Student: The target is a dTTP/UTP pyrophosphatase from Pseudomonadota. Its site is mostly loops, rich in both acidic and basic side chains, and the binder is a helical miniprotein of 63 residues.

Target sequence: MIFPSIYLASRSPRRRELLQQIAVDFAVINPDIDETSHAGELPLDYVRRIAIEKAQAGKALLLEADLKPVLAADTSVVLNNAIFGKPVDDADARRMLKQLSGQTHQVLTAVALATNQQTLCQISANSVHFCELSDADIDWYLQTGEGQDKAGSYAVQGLAALFIESIQGSYSGIMGLPIRETGQLLMQMESNA

Starting binder: MITEEDLEIVENMTYLEAKEYLKELGVEEIWEELREKYKGSSMDADEFVFKVKKKLEKAKEKQ

Folding the sequences together gives this model.
Amino acid sequence: MIFPSIYLASRSPRRRELLQQIAVDFAVINPDIDETSHAGELPLDYVRRIAIEKAQAGKALLLEADLKPVLAADTSVVLNNAIFGKPVDDADARRMLKQLSGQTHQVLTAVALATNQQTLCQISANSVHFCELSDADIDWYLQTGEGQDKAGSYAVQGLAALFIESIQGSYSGIMGLPIRETGQLLMQMESNA
Amino acid sequence: MITEEDLEIVENMTYLEAKEYLKELGVEEIWEELREKYKGSSMDADEFVFKVKKKLEKAKEKQ
């Protein structure tokens, strides 16, 4: 399977690693968009919009003669239609972990591919089930510092794996770039080129 | 006083390093403004640091 060369409109080290995992040839570009949510915007609509806007903004940085597509993604941790962003402090991280404790939450990742002709987008909708977390579990996890810069105050590929009873969906989608959907977009563009 | 070197240093920092660095520079309010602006967002940590660098650039231009 051979994929076209692309630009990645993301600074995420994890997204770069995931693209490298499937041997995609890419260069990074850094569009600057407004990632604030709109009033009343549902999490799925938000994550889709941001991925599309990043891809399109990345494409707009290129010369018109540059035909390489731009791939972008956006990932949200969601419980009860509320987006869980990065904690502002340990008290906020504790609050988030208490809310996620014993619950199934969603991790939504949108991946978008902008070409000179159109923008394609797919959604990776995933579920993560946390075991019940004691106060000691939360104290320990906060002491590690692992979740301080993570949406929902945790990282799926790290120490918080001790709290995860099950997942449904795409592990790479939870990490931030759904490999299957990305491959489908890249192959779809190749057949339409 | 924000310098061009500060911009290059911040861009290469982790989220937590950048937060601490802005305190050392005496411009922690820039960090707080951006956290408040994006509180309902799940923006990646590296993307947030990029926004911090951009805000520092604007502040430097006004010095």
């Amino acid at each position: 399977m051979i994929f076209p060369s692309i630009y990645l409109a993301s600074r995420s080290p994890r997204r770069r690693e995931l693209l490298q995992q499937i041997a995609v040839d890419f260069a990074v570009i850094n569009p600057d968009i407004d990632e604030t949510s709109h009033a009343g915007e549902l999490p799925l609509d938000y994550v889709r919009r941001i991925a599309i806007e990043k891809a399109q903004a990345g494409k707009a940085l290129l010369l018109e003669a540059d035909l390489k597509p731009v791939l972008a993604a956006d990932t949200s941790v969601v419980l009860n239609n509320a987006i869980f962003g990065k904690p502002v402090d340990d008290a906020d991280a504790r609050r988030m972990l208490k809310q996620l404790s014993g619950q199934t939450h969603q991790v939504l990742t949108a991946v978008a591919l902008a070409t000179n002709q159109q923008t394609l987008c797919q959604i990776s909708a995933n579920s993560v089930h946390f075991c019940e977390l004691s106060d000691a579990d939360i104290d320990w996890y906060l002491q590690t510092g692992e979740g301080q810069d993570k949406a929902g105050s945790y990282a799926v590929q790290g120490l918080a794996a001790l709290f995860i009873e099950s997942i449904q969906g795409s592990y790479s989608g939870i990490m931030g770039l759904p490999i299957r959907e990305t491959g489908q977009l890249l192959m779809q563009m190749e057949s339409n080129a | 006083m924000i310098t061009e070197e500060d911009l290059e240093i911040v861009e290469n920092m982790t989220y937590l390093e950048a937060k601490e660095y802005l305190k050392e520079l005496g411009v922690e309010e820039i960090w707080e403004e951006l956290r408040e602006k994006y509180k309902g967002s799940s923006m990646d940590a590296d993307e947030f640091v990029f926004k911090v660098k951009k805000k520092l650039e604007k502040a430097k231009e006004k010095q």

Tutor: Every structure here is computed, and every outcome is inferred from those models rather than measured.

Student: Binder Glu47, in helix 4, sits near the like charge of target Glu35. After swapping Glu47 to Lys, how well does the design bind?

Tutor: Probably far less well than the start. It has no reliable modelled placement, so contacts cannot explain the loss. Perhaps nearby target Arg11 makes a positive charge unwelcome. The start remains the working design.

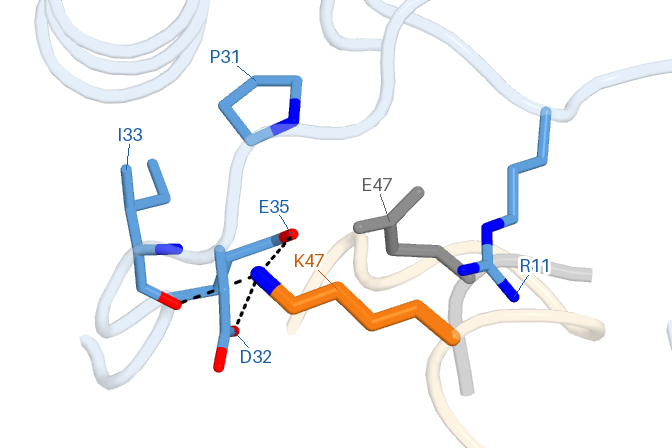
Binder Glu47 to Lys near target Arg11, Asp32 and Glu35, with the old side chain gray, the new one orange and target residues blue. The close-ups each come from a single predicted structure, whose polar contacts are dashed; the text goes by what most predictions agree on, which may be fewer bonds.

Student: Binder Asp46 rests against target Arg11 and Pro13. Does Asp46 to Tyr, together with Glu47 to Gln, give the target a stronger partner?

Tutor: No, an equivalent one is predicted, so neither is kept. Tyr46 lies along target Arg11, Ser12 and Pro13, its backbone hydrogen-bonding to Arg11, while Gln47 only grazes the site. The swaps may each do little, or they may cancel.

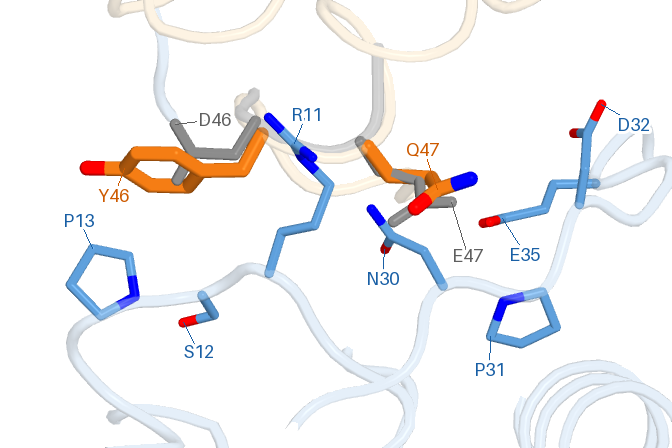
Binder Asp46 to Tyr and Glu47 to Gln, with target Arg11, Ser12, Pro13 and Glu35.

Student: In the binder's loop, Met43 leans on target Glu35, and its backbone hydrogen-bonds to target Lys86. Does Met43 to Val do anything at all?

Tutor: Yes, it strengthens predicted binding and joins the working design. Val43 keeps those contacts. Binder Lys51 gains packing and a salt bridge with target Glu35, while binder Ser41 loses its hydrogen bond to target Tyr46. The shorter side chain may leave Lys51 room to approach.

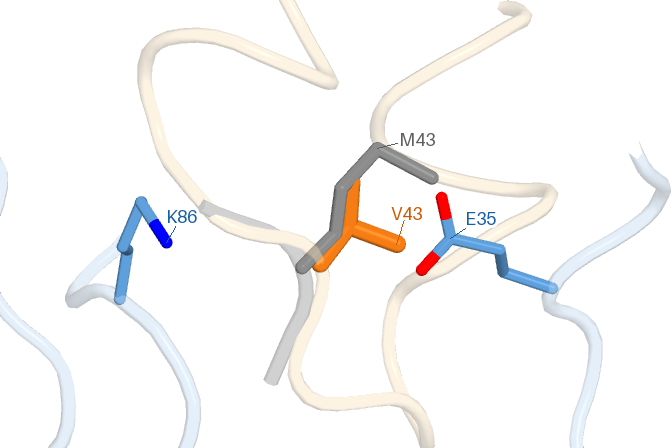
Binder Met43 to Val, with target Glu35 and Lys86.

Student: That Lys51, in helix 4, now forms salt bridges with target Asp32 and Glu35 and hydrogen-bonds to the backbone of target Ile33. What's the verdict on Lys51 to Ile?

Tutor: Unfavourable, with weaker binding expected. Ile51 makes no lasting contact, and binder Arg35 and Ser41 lose hydrogen bonds to the target's backbone. Binder Lys54 pairs with Asp32 instead, but apparently cannot make up for the missing amine.

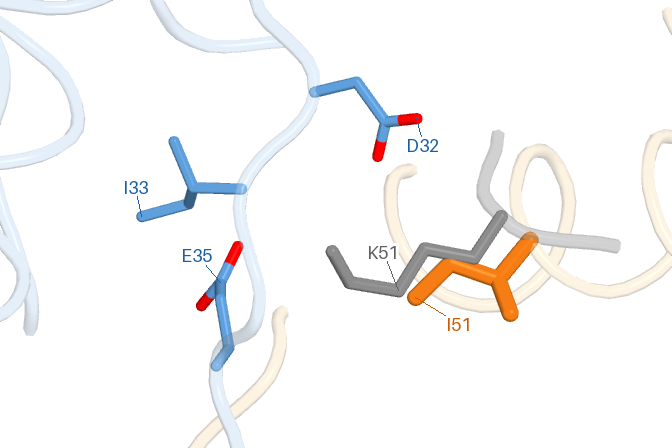
Binder Lys51 to Ile, with target Asp32, Ile33 and Glu35.

Student: Starting from those same lysine contacts, does Lys51 to Arg cost us anything?

Tutor: Yes, predicted binding falls, so Lys51 stays. Arginine makes the same contacts, which leaves the loss unexplained. Its bulkier charged tip may fit less comfortably.

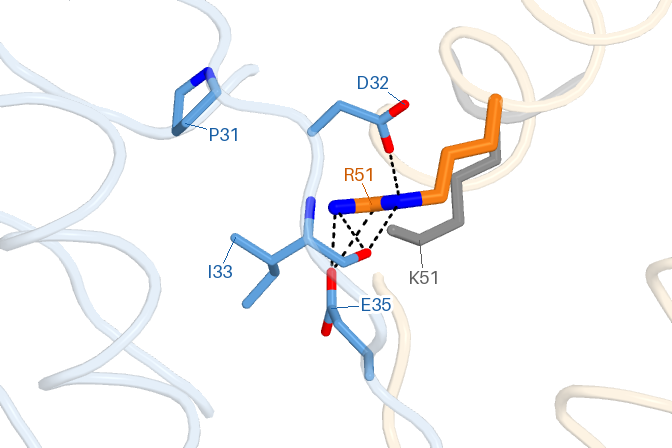
Binder Lys51 to Arg, with target Asp32, Ile33 and Glu35.

Student: Binder Glu11, in helix 1, hydrogen-bonds through its backbone to target Arg11. Is Glu11 to Tyr bad news?

Tutor: No, the prediction is good news, and the working design takes Tyr11. It keeps the backbone bond, settles against Arg11 and adds hydrogen bonds to target Arg11 and Asn30. A flat ring plausibly suits arginine's broad surface.

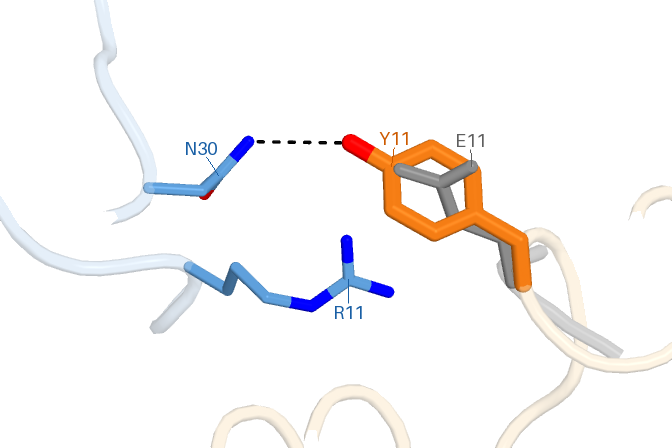
Binder Glu11 to Tyr, with target Arg11 and Asn30.

Student: Tyr11 to Phe removes the hydroxyl from that ring beside target Arg11 and Asn30. How well does this design bind?

Tutor: Probably about as well as before. Phe11 keeps the packing and backbone bond without the added hydrogen bonds, suggesting that the ring matters more than its hydroxyl. Tyr11 stays.

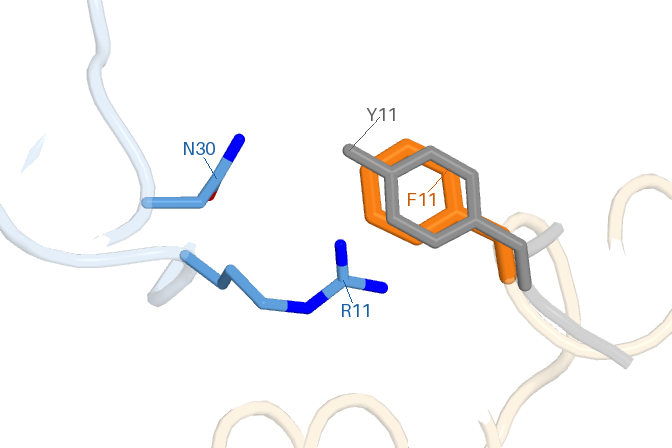
Binder Tyr11 to Phe, with target Arg11 and Asn30.

Student: Binder Phe50, in helix 4, lies against target Arg11, Asn30 and Asp32. Does Phe50 to Gln make a stronger partner?

Tutor: No, a far weaker one in the prediction, so Phe50 stays. Gln50 still touches Arg11 and Asn30 but leaves Asp32, which pairs with binder Lys54. Binder Arg35 also stops packing against target Lys86. A flexible amide probably cannot replace the ring's wide, rigid face.

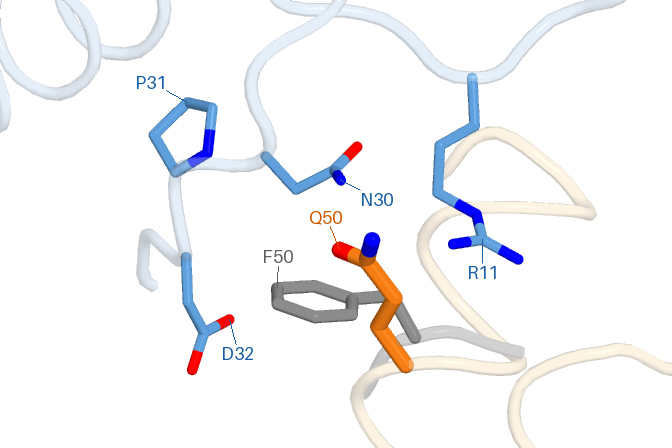
Binder Phe50 to Gln, with target Arg11, Asn30 and Asp32.

Student: Gly40, in the binder's loop, only brushes target Ser37 and Ile83. Does Gly40 to Asn change anything?

Tutor: Not really, it's computed to be neutral and is not kept. Asn40 is just as loosely engaged, probably because it sits at the interface's edge.

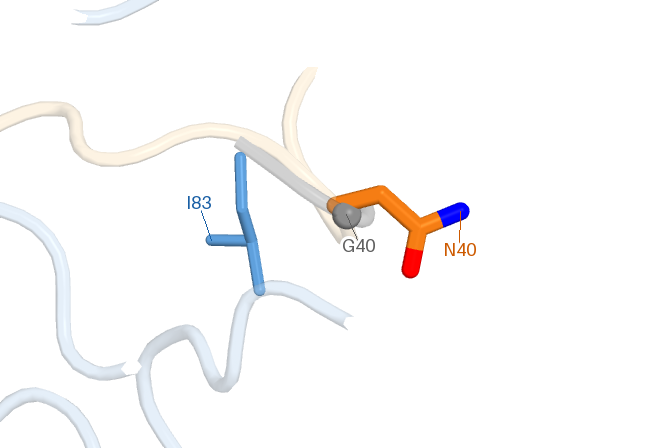
Binder Gly40 to Asn, with target Ile83.

Student: Binder Tyr11 contacts target Arg11 and Asn30, and binder Glu47 is still near target Glu35. What's the verdict on Tyr11 to Leu with Glu47 to Tyr?

Tutor: Very unfavourable, with much weaker predicted binding, so both are dropped. The model finds no trustworthy arrangement. Losing the ring at 11 or crowding position 47 could be responsible, but this design cannot separate them.

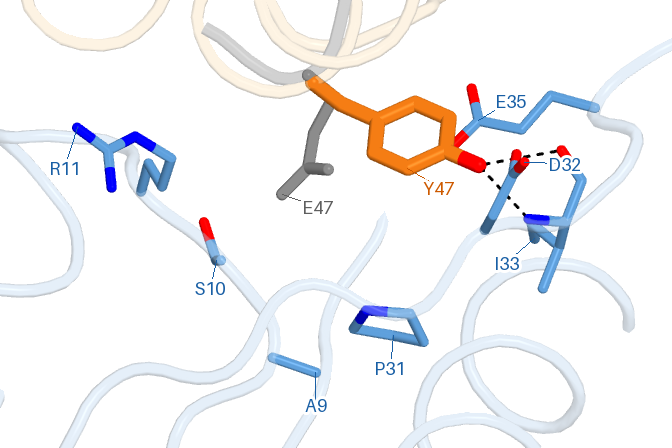
Binder Glu47 to Tyr, with target Ser10, Arg11 and Glu35.

Student: Binder Tyr15, in helix 2, rests on target Lys86 and Asp149. Is there a cost to swapping Tyr15 to Lys?

Tutor: Yes, a large predicted loss, and Tyr15 stays. The binder's placement is too uncertain to read contacts from. Lysine might seem a match for Asp149, but it gives up the ring and could repel Lys86.

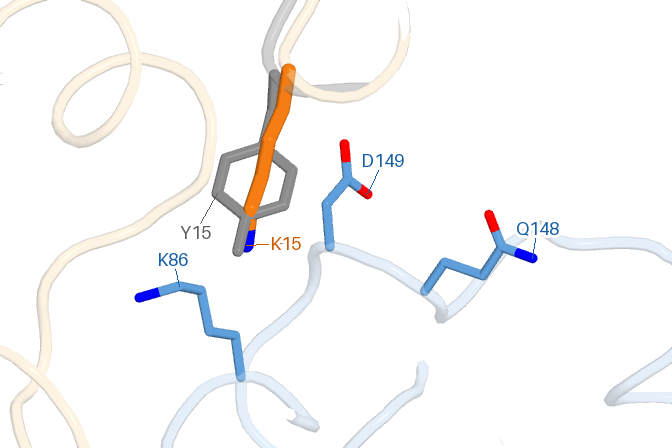
Binder Tyr15 to Lys, with target Lys86, Gln148 and Asp149.

Student: Binder Arg35, in helix 3, touches target Lys86 and hydrogen-bonds to its backbone. Is Arg35 to Gln bad news when paired with Glu47 to Asp, beside target Glu35?

Tutor: No, it's good news for modelled binding, and both enter the working design. Gln35 sits against target Val88, and Asp47 trades the like-charge contact for a hydrogen bond to the backbone of target Arg11. Binder Asp44 and Asp46 gain packing with target Ser12 and Pro13 respectively, though binder Tyr11 loses its side-chain bond to Arg11. Either swap might ease charge repulsion, so neither gets sole credit.

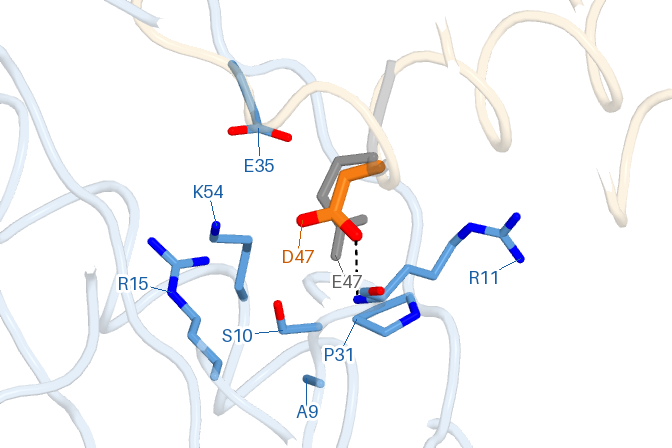
Binder Glu47 to Asp, with target Arg11, Glu35 and Lys54.

Student: Binder Tyr11 contacts target Arg11 and Asn30, while binder Asp46 contacts target Arg11 and Pro13. After Tyr11 to Gly and Asp46 to Ser, how well does the design bind?

Tutor: Probably less well, so neither is kept. Gly11 retains only its backbone bond. Ser46 adds hydrogen bonds to the backbones of target Arg11 and Ser12 but leaves Pro13, and binder Asp47 now lies near target Glu35 and pairs with target Lys54. The missing ring is a plausible cause, though the swaps are not separated.

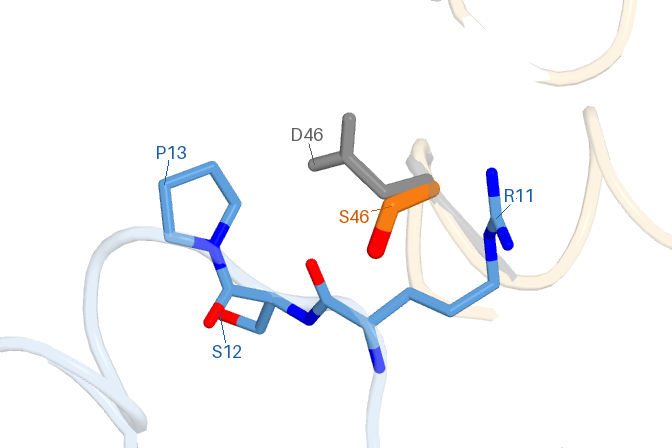
Binder Asp46 to Ser, with target Arg11, Ser12 and Pro13.

Student: Binder Asp47 hydrogen-bonds to the backbone of target Arg11. Does Asp47 to Pro give a stronger partner?

Tutor: No, a much weaker one is expected, and Asp47 stays. Pro47 loses that bond and only skims target Glu35 and Lys54. Binder Asp44 shifts its salt bridge from target Arg14 to Arg15, leaving target Ser12 and nearing the like charge of target Asp74. Binder Lys37 also parts from target Thr36. Proline may distort the start of helix 4 and the adjoining loop.

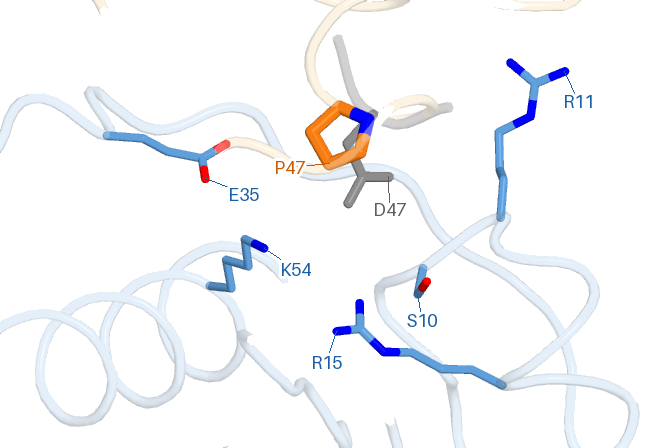
Binder Asp47 to Pro, with target Arg11, Arg15, Glu35 and Lys54.

Student: Binder Glu32, in helix 3, has no regular target contact, and binder Gly40 hardly reaches target Ser37 and Ile83. Do Glu32 to Lys and Gly40 to Lys do anything together?

Tutor: Not really, the pair is predicted to be neutral, leaving the working design unchanged. Neither lysine gains a contact, so both probably face mostly solvent.

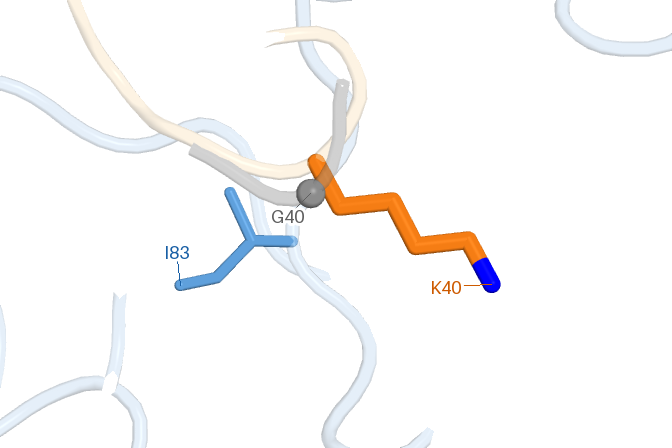
Binder Gly40 to Lys, with target Ile83.

Student: Which design comes out best overall?

Tutor: The one carrying Tyr11, Gln35, Val43 and Asp47. It has a confidently modelled interface and is predicted to bind far better than the start.

Its sequence: MITEEDLEIVYNMTYLEAKEYLKELGVEEIWEELQEKYKGSSVDADDFVFKVKKKLEKAKEKQ

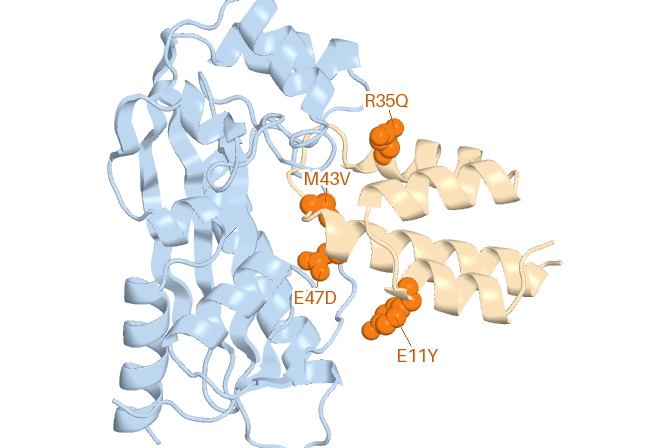
The whole final complex, with the target pale blue, the binder pale orange and side chains that differ from the start as orange spheres.

Student: So what does this target want from a binder?

Tutor: The predictions favour aromatic rings against its long charged side chains: Tyr or Phe at binder position 11 and Phe50 around target Arg11, and Tyr15 against target Lys86 and Asp149. They favour lysine at 51 for target Asp32 and Glu35, with compact valine at 43 nearby. Short Asp47, reaching the target's backbone, is favoured together with Gln35. Binder Ser41, Ser42 and Asp44 supply polar contacts, though no swap tests them, while positions 32 and 40 appear tolerant.

The predictions argue against giving up those rings, putting Lys or Pro at 47, or replacing Lys51 with Ile or even the similarly charged Arg.